Mutations in a minibinder against Turicibacter sigma-70

The target is the RNA polymerase subunit sigma-70 from Turicibacter, or possibly one domain of it. The site is a helical surface where aromatic side chains lie among charged and polar ones. All structures and outcomes here are computed predictions, and real binding may differ.

Target sequence: MELEKVIQVVLTTDKQAYEQIIKRYYSSIYHYVYQQVGDVEVSKELCQDIFFEAYRSLKRYNSKKASFQTWLYKIANYRCIDYLRSKAYQQRTFDGEDELETLSESSDDALTRLIKEEKAQKINQLMRTCLKPKYERIMRYYFYADLSPQEIAILEKTSVKTIYTIIKRSLDKLKIALGGDCHE

Starting binder, 68 residues: DKEIEKRAEDTRKLWRKIEKLAKKGKITYKDIYKKAKKFADKHNKSEEILEIYYSIFKIELEELKKKQ

Computed backbone of the complex, before any changes:
């Protein structure tokens, strides 16, 4: 069924049709969230919040401005950044480091999961400390959503040329931070 | 923020129970709906949020069955 027809059914006739939208996009949104958050259950809860916000905002979606996938990534990105700045995340980040230290005595699957969470924590810290908020949004779209610079330009209401410049500047800043500051 | 972490822990517990029943072939979509309703009530969620939780739990169960 075409997406535009499903949206109209949800808005007018049968809100249960929204499940078709969730089924179509859940895996990609979950993956986008998990790459940034690194915790399975928190990522599932964030996905629920994202799809609920998309549901509440569905009437305001404009297919002439952006594709539904692009619009949905905007909601996801703002929700992820909001969580990643929260006190709850900052406290979990410290606890995750403690869990890694004790996990040396536990299963390989659990250790692998904690290493991925630590890597996500480090990248999130660098983006917060090294990038302006707009640059952070753009780089999270670029790294995790696999959006083209053209699609990002639509979301940020910014020229494609400026998006390329921001990506280049941001990559340079992150490269310096990874190479110079990590081993002080 | 605190609410997200609490929901995540409660969801983790719920999925352990769902996984056990699914491996035994004993869980239906009606069972998933009942669990989604109990979860939504526990977290003071509206009926619209319940429908979203139910849909997501169904999708996650389908993914679990593919890995079986």
């Amino acid at each position: 069924m075409e997406l535009e027809k499903v949206i109209q059914v949800v808005l007018t006739t049968d809100k249960q049709a929204y499940e078709q939208i969730i089924k179509r996009y859940y895996s990609s949104i979950y993956h986008y969230v998990y790459q940034q958050v690194g915790d399975v259950e928190v990522s599932k809860e964030l996905c629920q919040d994202i799809f609920f916000e998309a549901y509440r905002s569905l009437k305001r979606y404009n297919s002439k401005k952006a594709s539904f996938q692009t619009w949905l990534y905007k909601i996801a990105n703002y929700r992820c950044i909001d969580y990643l700045r929260s006190k709850a995340y900052q406290q979990r980040t410290f606890d995750g480091e403690d869990e890694l230290e004790t996990l040396s005595e536990s299963s390989d699957d659990a250790l692998t999961r904690l290493i991925k969470e630590e890597k996500a924590q480090k990248i999130n810290q660098l983006m917060r400390t090294c990038l302006k908020p707009k640059y952070e949004r753009i780089m999270r779209y670029y790294f995790y959503a696999d959006l083209s610079p053209q699609e990002i330009a639509i979301l940020e209401k910014t020229s494609v040329k400026t998006i390329y410049t921001i990506i280049k500047r941001s990559l340079d800043k992150l490269k310096i931070a990874l190479g110079g500051d990590c081993h002080e | 923020d605190k609410e997200i972490e609490k929901r995540a822990e409660d969801t983790r517990k719920l999925w352990r129970k769902i996984e056990k029943l699914a491996k035994k072939g004993k869980i239906t979509y009606k069972d998933i709906y009942k669990k989604a309703k109990k979860f939504a009530d526990k977290h003071n969620k509206s009926e619209e949020i319940l429908e979203i939780y139910y849909s997501i739990f169904k999708i996650e169960l389908e993914e679990l069955k593919k890995k079986q």

The binder meets the target through helices 1 and 3. Each variant is made from, and compared with, the best design so far, called the working design. Mutations always refer to the binder.

The first variant is I56N, at a helix 3 isoleucine that rests against target Y26 and Q48. It underperforms in silico and is dropped. No reliable binding mode emerges, perhaps because a polar amide is a poor partner for the tyrosine ring.

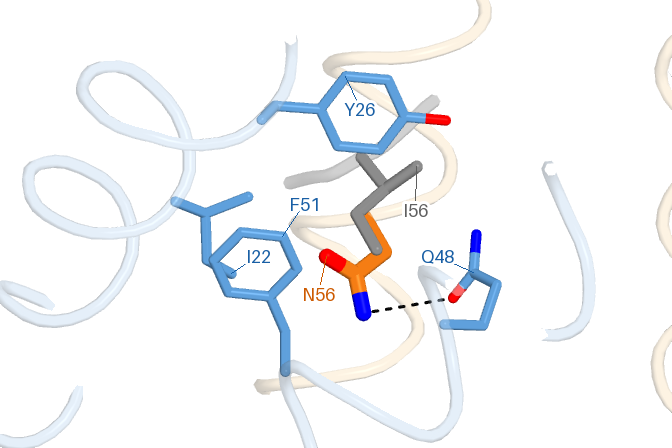
I56N near target Y26 and Q48, with the old side chain in gray, the new one in orange and target residues in blue. The close-ups each come from a single predicted structure, whose polar contacts are dashed; some don't hold up in repeat predictions, and the text doesn't count them.

R7M+I52V alters a helix 1 arginine salt-bridged to target E45 and D49, and a helix 3 isoleucine touching target Y18, F52 and Y55. The pair is predicted to be damaging and is not kept. The binder cannot be placed with confidence. Loss of the salt bridges is a plausible cause, but this variant does not separate the two mutations.

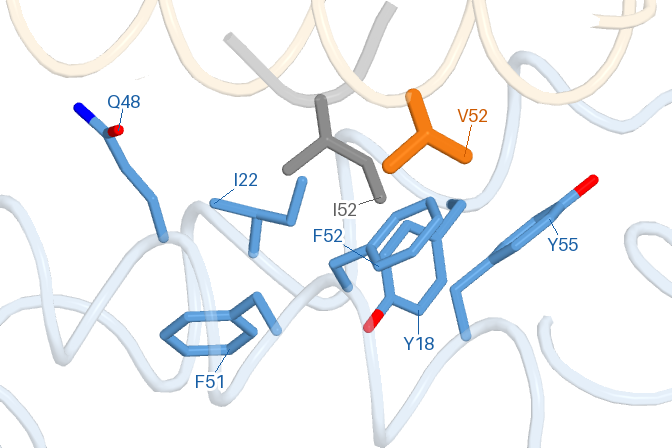
I52V among target Y18, F51, F52 and Y55.

E51I+Y53N changes two helix 3 residues, a glutamate that grazes target Q16 and a tyrosine lying against target Q48. This variant outperforms the start in silico by a wide margin and becomes the working design. Binder I51 packs against target K15, Q16 and Y18, while binder N53 hydrogen-bonds to target Q48. The whole binder shifts, giving up some contacts near its N terminus and forming a salt bridge from its E47 to target K15. Added nonpolar packing and a compact polar partner for the glutamine may both help, though neither can be credited alone.

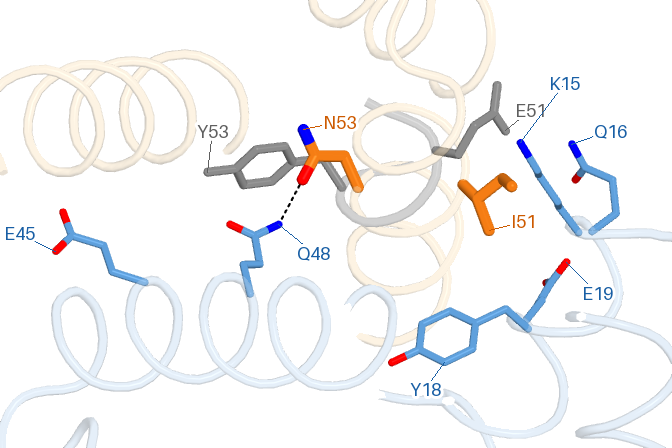
E51I+Y53N with target K15, Q16, Y18 and Q48.

S55G removes a helix 3 side chain that contacts target E19 and I22. The mutation is predicted to be tolerated, without gain, so serine stays. Glycine only brushes those residues, and binder I59 loses touch with target K23, suggesting that these contacts matter little here.

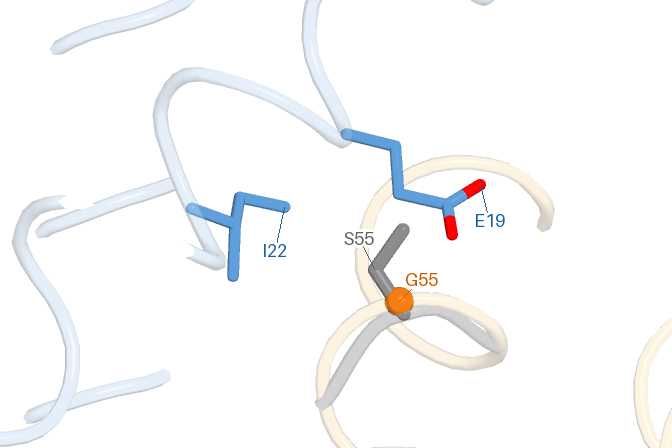
S55G beside target E19 and I22.

E60F replaces a helix 3 glutamate that sits against target K44. Performance in silico is about the same, and the working design stands. The phenylalanine scarcely reaches the lysine, but binder W15 gains contacts with target K44 and Q48, which may offset the loss.

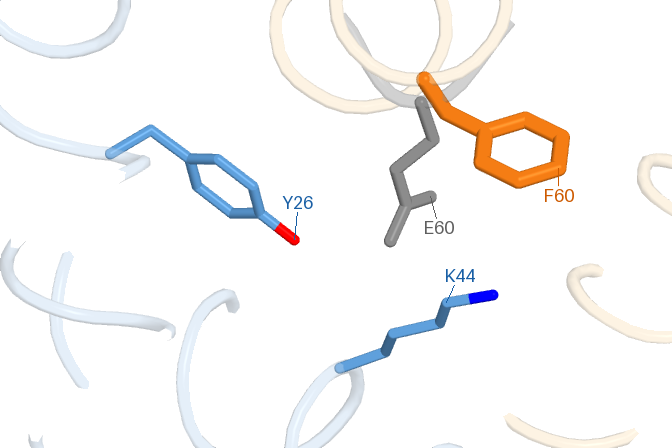
E60F near target Y26 and K44.

E60K puts lysine in place of the same glutamate next to target K44. It is predicted to be severely damaging and is discarded. The modelled complex is unreliable. Since uncharged phenylalanine is accepted, repulsion between the lysines is a likelier cause than loss of the acid.

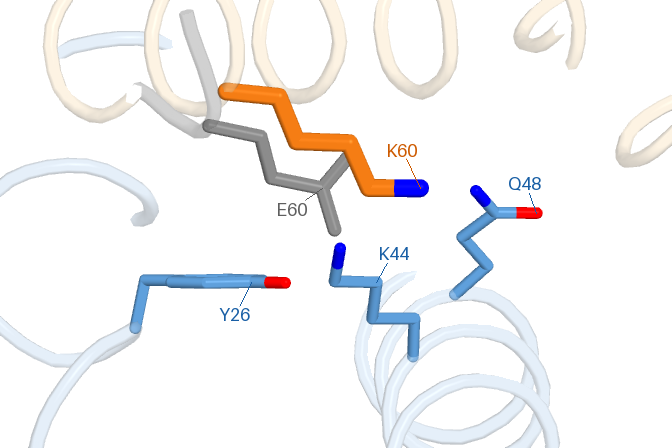
E60K with target Y26, K44 and Q48.

F39L+E48D changes a helix 2 phenylalanine with no consistent target contact and a helix 3 glutamate lying on target F52 and Y55. The variant strongly underperforms in silico and is set aside. Binder L39 also makes no consistent contact, while binder D48 hydrogen-bonds to target Y55 but no longer reaches target F52. The shorter acid may cover the rings less well, or the leucine may disturb the binder's own fold.

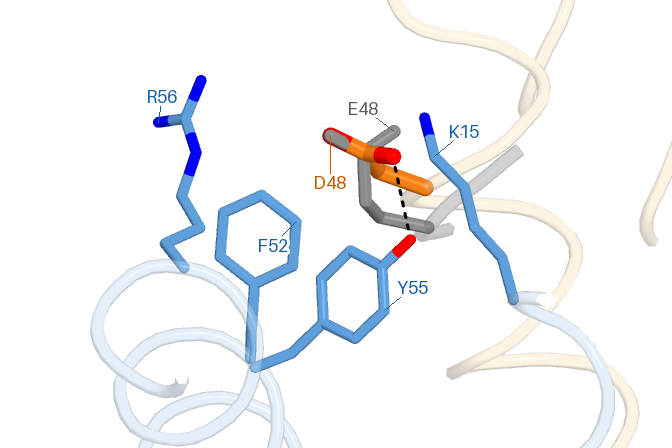
E48D near target F52, Y55 and R56.

In helix 1, A8N enlarges an alanine that touches target E45. The prediction is that this is highly damaging, so alanine remains. Asparagine makes only glancing contact with target E45 and D49. It may fit this close approach poorly, and it generally favors a helix less than alanine does.

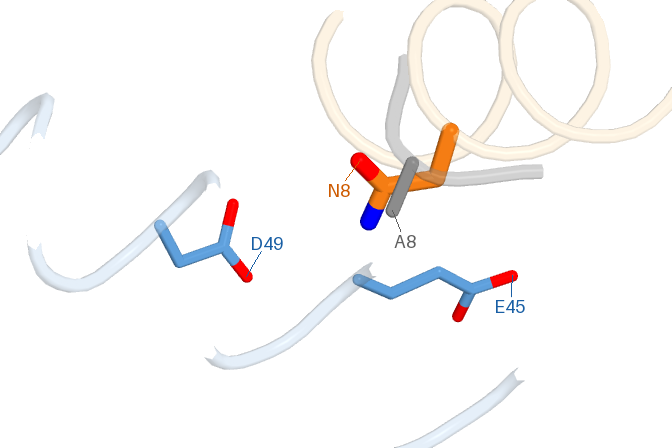
A8N beside target E45 and D49.

I56V trims the isoleucine that contacts target Y26 and Q48. It is neutral in silico and is not carried forward. Valine keeps the contact with target Y26 but not Q48, and binder S55 gains a hydrogen bond to target E19. Taken with I56N on the starting design, this suggests that nonpolar character matters more than exact size.

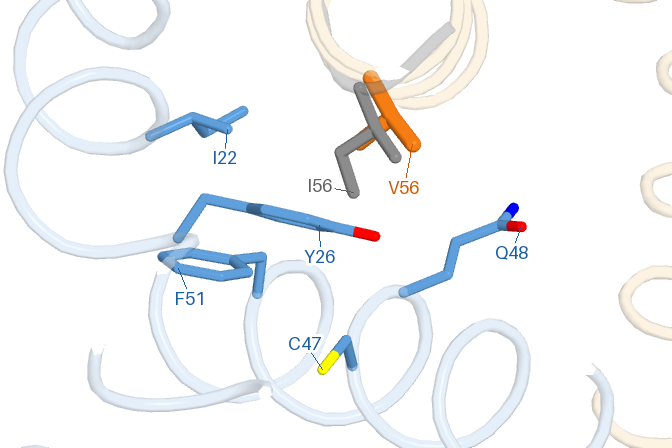
I56V among target I22, Y26, Q48 and F51.

I59Y exchanges a helix 3 isoleucine that meets target I22, K23 and Y26. The change is predicted to be advantageous and enters the working design. Tyrosine retains all three partners, and its broad ring may cover them better. Elsewhere, binder E48, I51 and Y54 gain contacts with target R56, Y55 and Q16, respectively, while binder I51 loses target Y18 and binder I52 loses target I22.

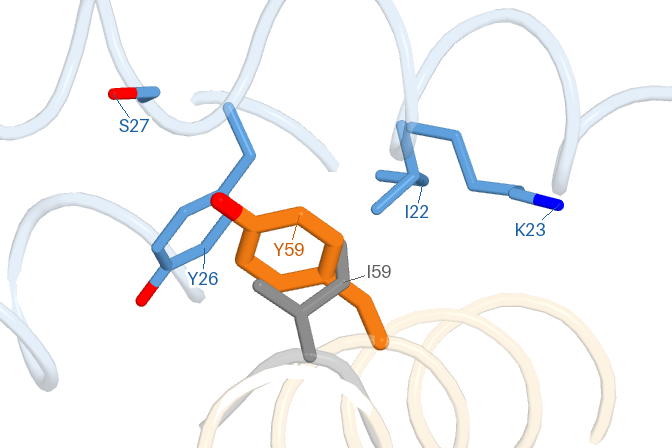
I59Y with target I22, K23, Y26 and S27.

S55G is now made in this background, where the serine hydrogen-bonds to target Q16 and touches target E19. Again it is predicted to be tolerated, and serine is retained. Glycine lightly touches target E19 and I22, and the hydrogen bond is gone, so that bond appears dispensable.

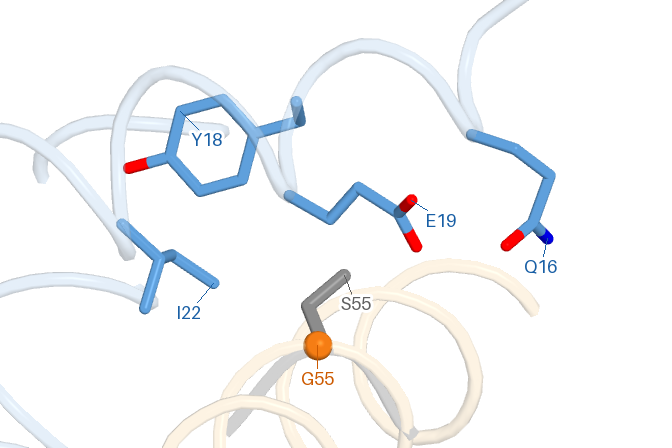
S55G near target Q16, Y18, E19 and I22.

Y59R substitutes arginine for the tyrosine lying across target I22, K23 and Y26. It underperforms badly in silico, and tyrosine is kept. No dependable placement is found. Both isoleucine and tyrosine offer nonpolar surface here, whereas arginine probably brings an unfavorable positive charge close to target K23.

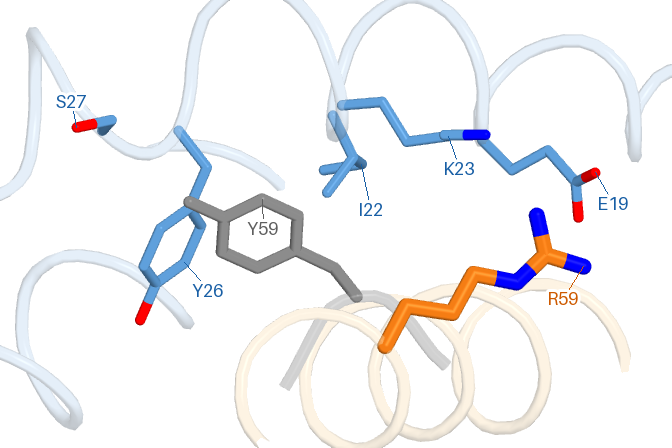
Y59R, overlaid on the earlier design's pose, with target I22, K23 and Y26.

E48Y+N53S replaces a glutamate that lies on target F52 and Y55 and salt-bridges to target R56, along with the asparagine bonded to target Q48. Together they are predicted to be very damaging, and neither is adopted. The binding geometry is uncertain. Tyrosine cannot form the salt bridge and serine may be too short for the hydrogen bond, so either could be responsible.

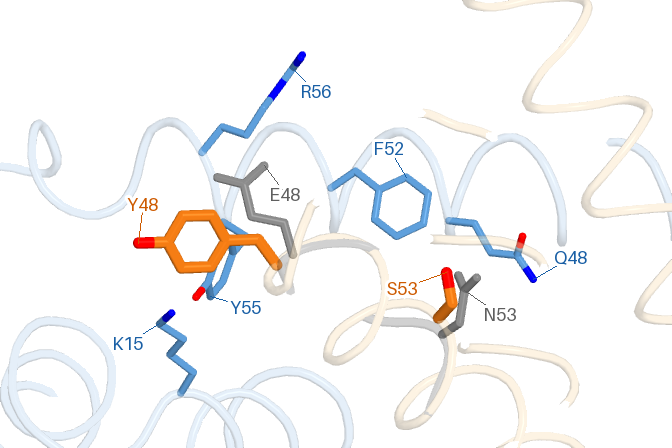
E48Y+N53S with target Q48, F52, Y55 and R56.

E62L changes a glutamate late in helix 3 that only just reaches target K23. In silico the variant underperforms by a large margin, leaving the working design unchanged. It yields no trustworthy complex, and so slight a contact does not explain this. Longer-range attraction to the lysine might be involved.

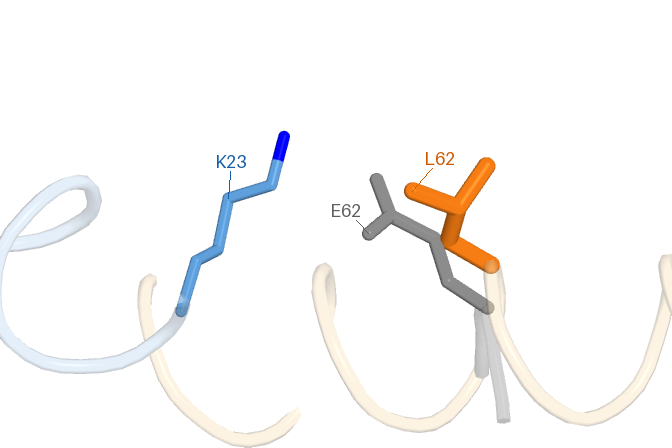
E62L, overlaid on the earlier design's pose, near target K23.

I52V, this time alone, shortens the isoleucine set against target Y18, F52 and Y55. It outperforms the working design in silico and is adopted. Valine keeps these partners and adds target F51. Binder I51 regains target Y18, and binder S55 touches target I22 and hydrogen-bonds to the backbone of target E19. The smaller side chain may let helix 3 settle closer. The earlier result for R7M+I52V could therefore reflect either R7M or the different starting pose.

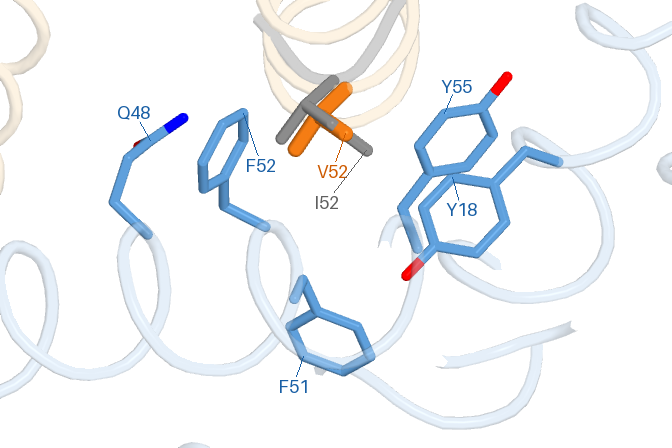
I52V with target Y18, Q48, F51, F52 and Y55.

The best design overall carries E51I+I52V+Y53N+I59Y. It far outperforms the start in silico, and its interface is predicted with confidence.

Final binder: DKEIEKRAEDTRKLWRKIEKLAKKGKITYKDIYKKAKKFADKHNKSEEILIVNYSIFKYELEELKKKQ

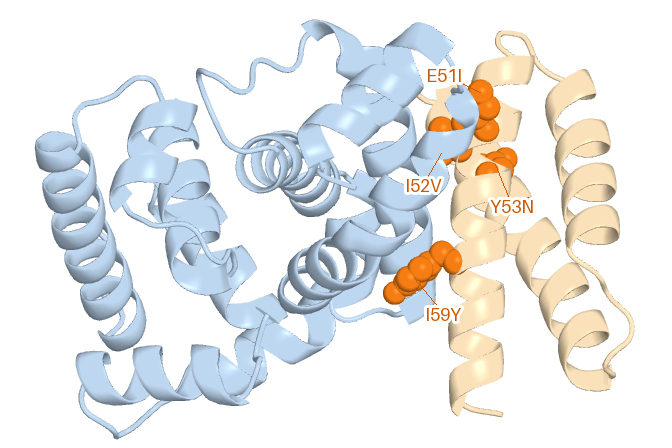
The final complex, with the target in pale blue, the binder in pale orange and side chains that differ from the start as orange spheres.

The predictions favor a binder whose helix 3 lays nonpolar side chains along the target's aromatic residues. Binder position 52 suits valine against target Y18, F51, F52 and Y55. Position 56 accepts isoleucine or valine against target Y26, and position 59 does best with tyrosine over target I22, K23 and Y26. Binder I51 and N53 are favored as a pair, the first packing around target Y18 and the second hydrogen-bonding to target Q48. Binder E47, E48 and K58 form modelled salt bridges with target K15, R56 and E19, though no variant isolates their value. Binder position 55 takes serine or glycine, and position 60 glutamate or phenylalanine.

The predictions disfavor positive charge at binder positions 59 and 60, near target lysines, as well as asparagine at 8 or 56 and leucine in place of E62. The combinations F39L+E48D and E48Y+N53S are also disfavored, which makes glutamate the safer choice at binder position 48.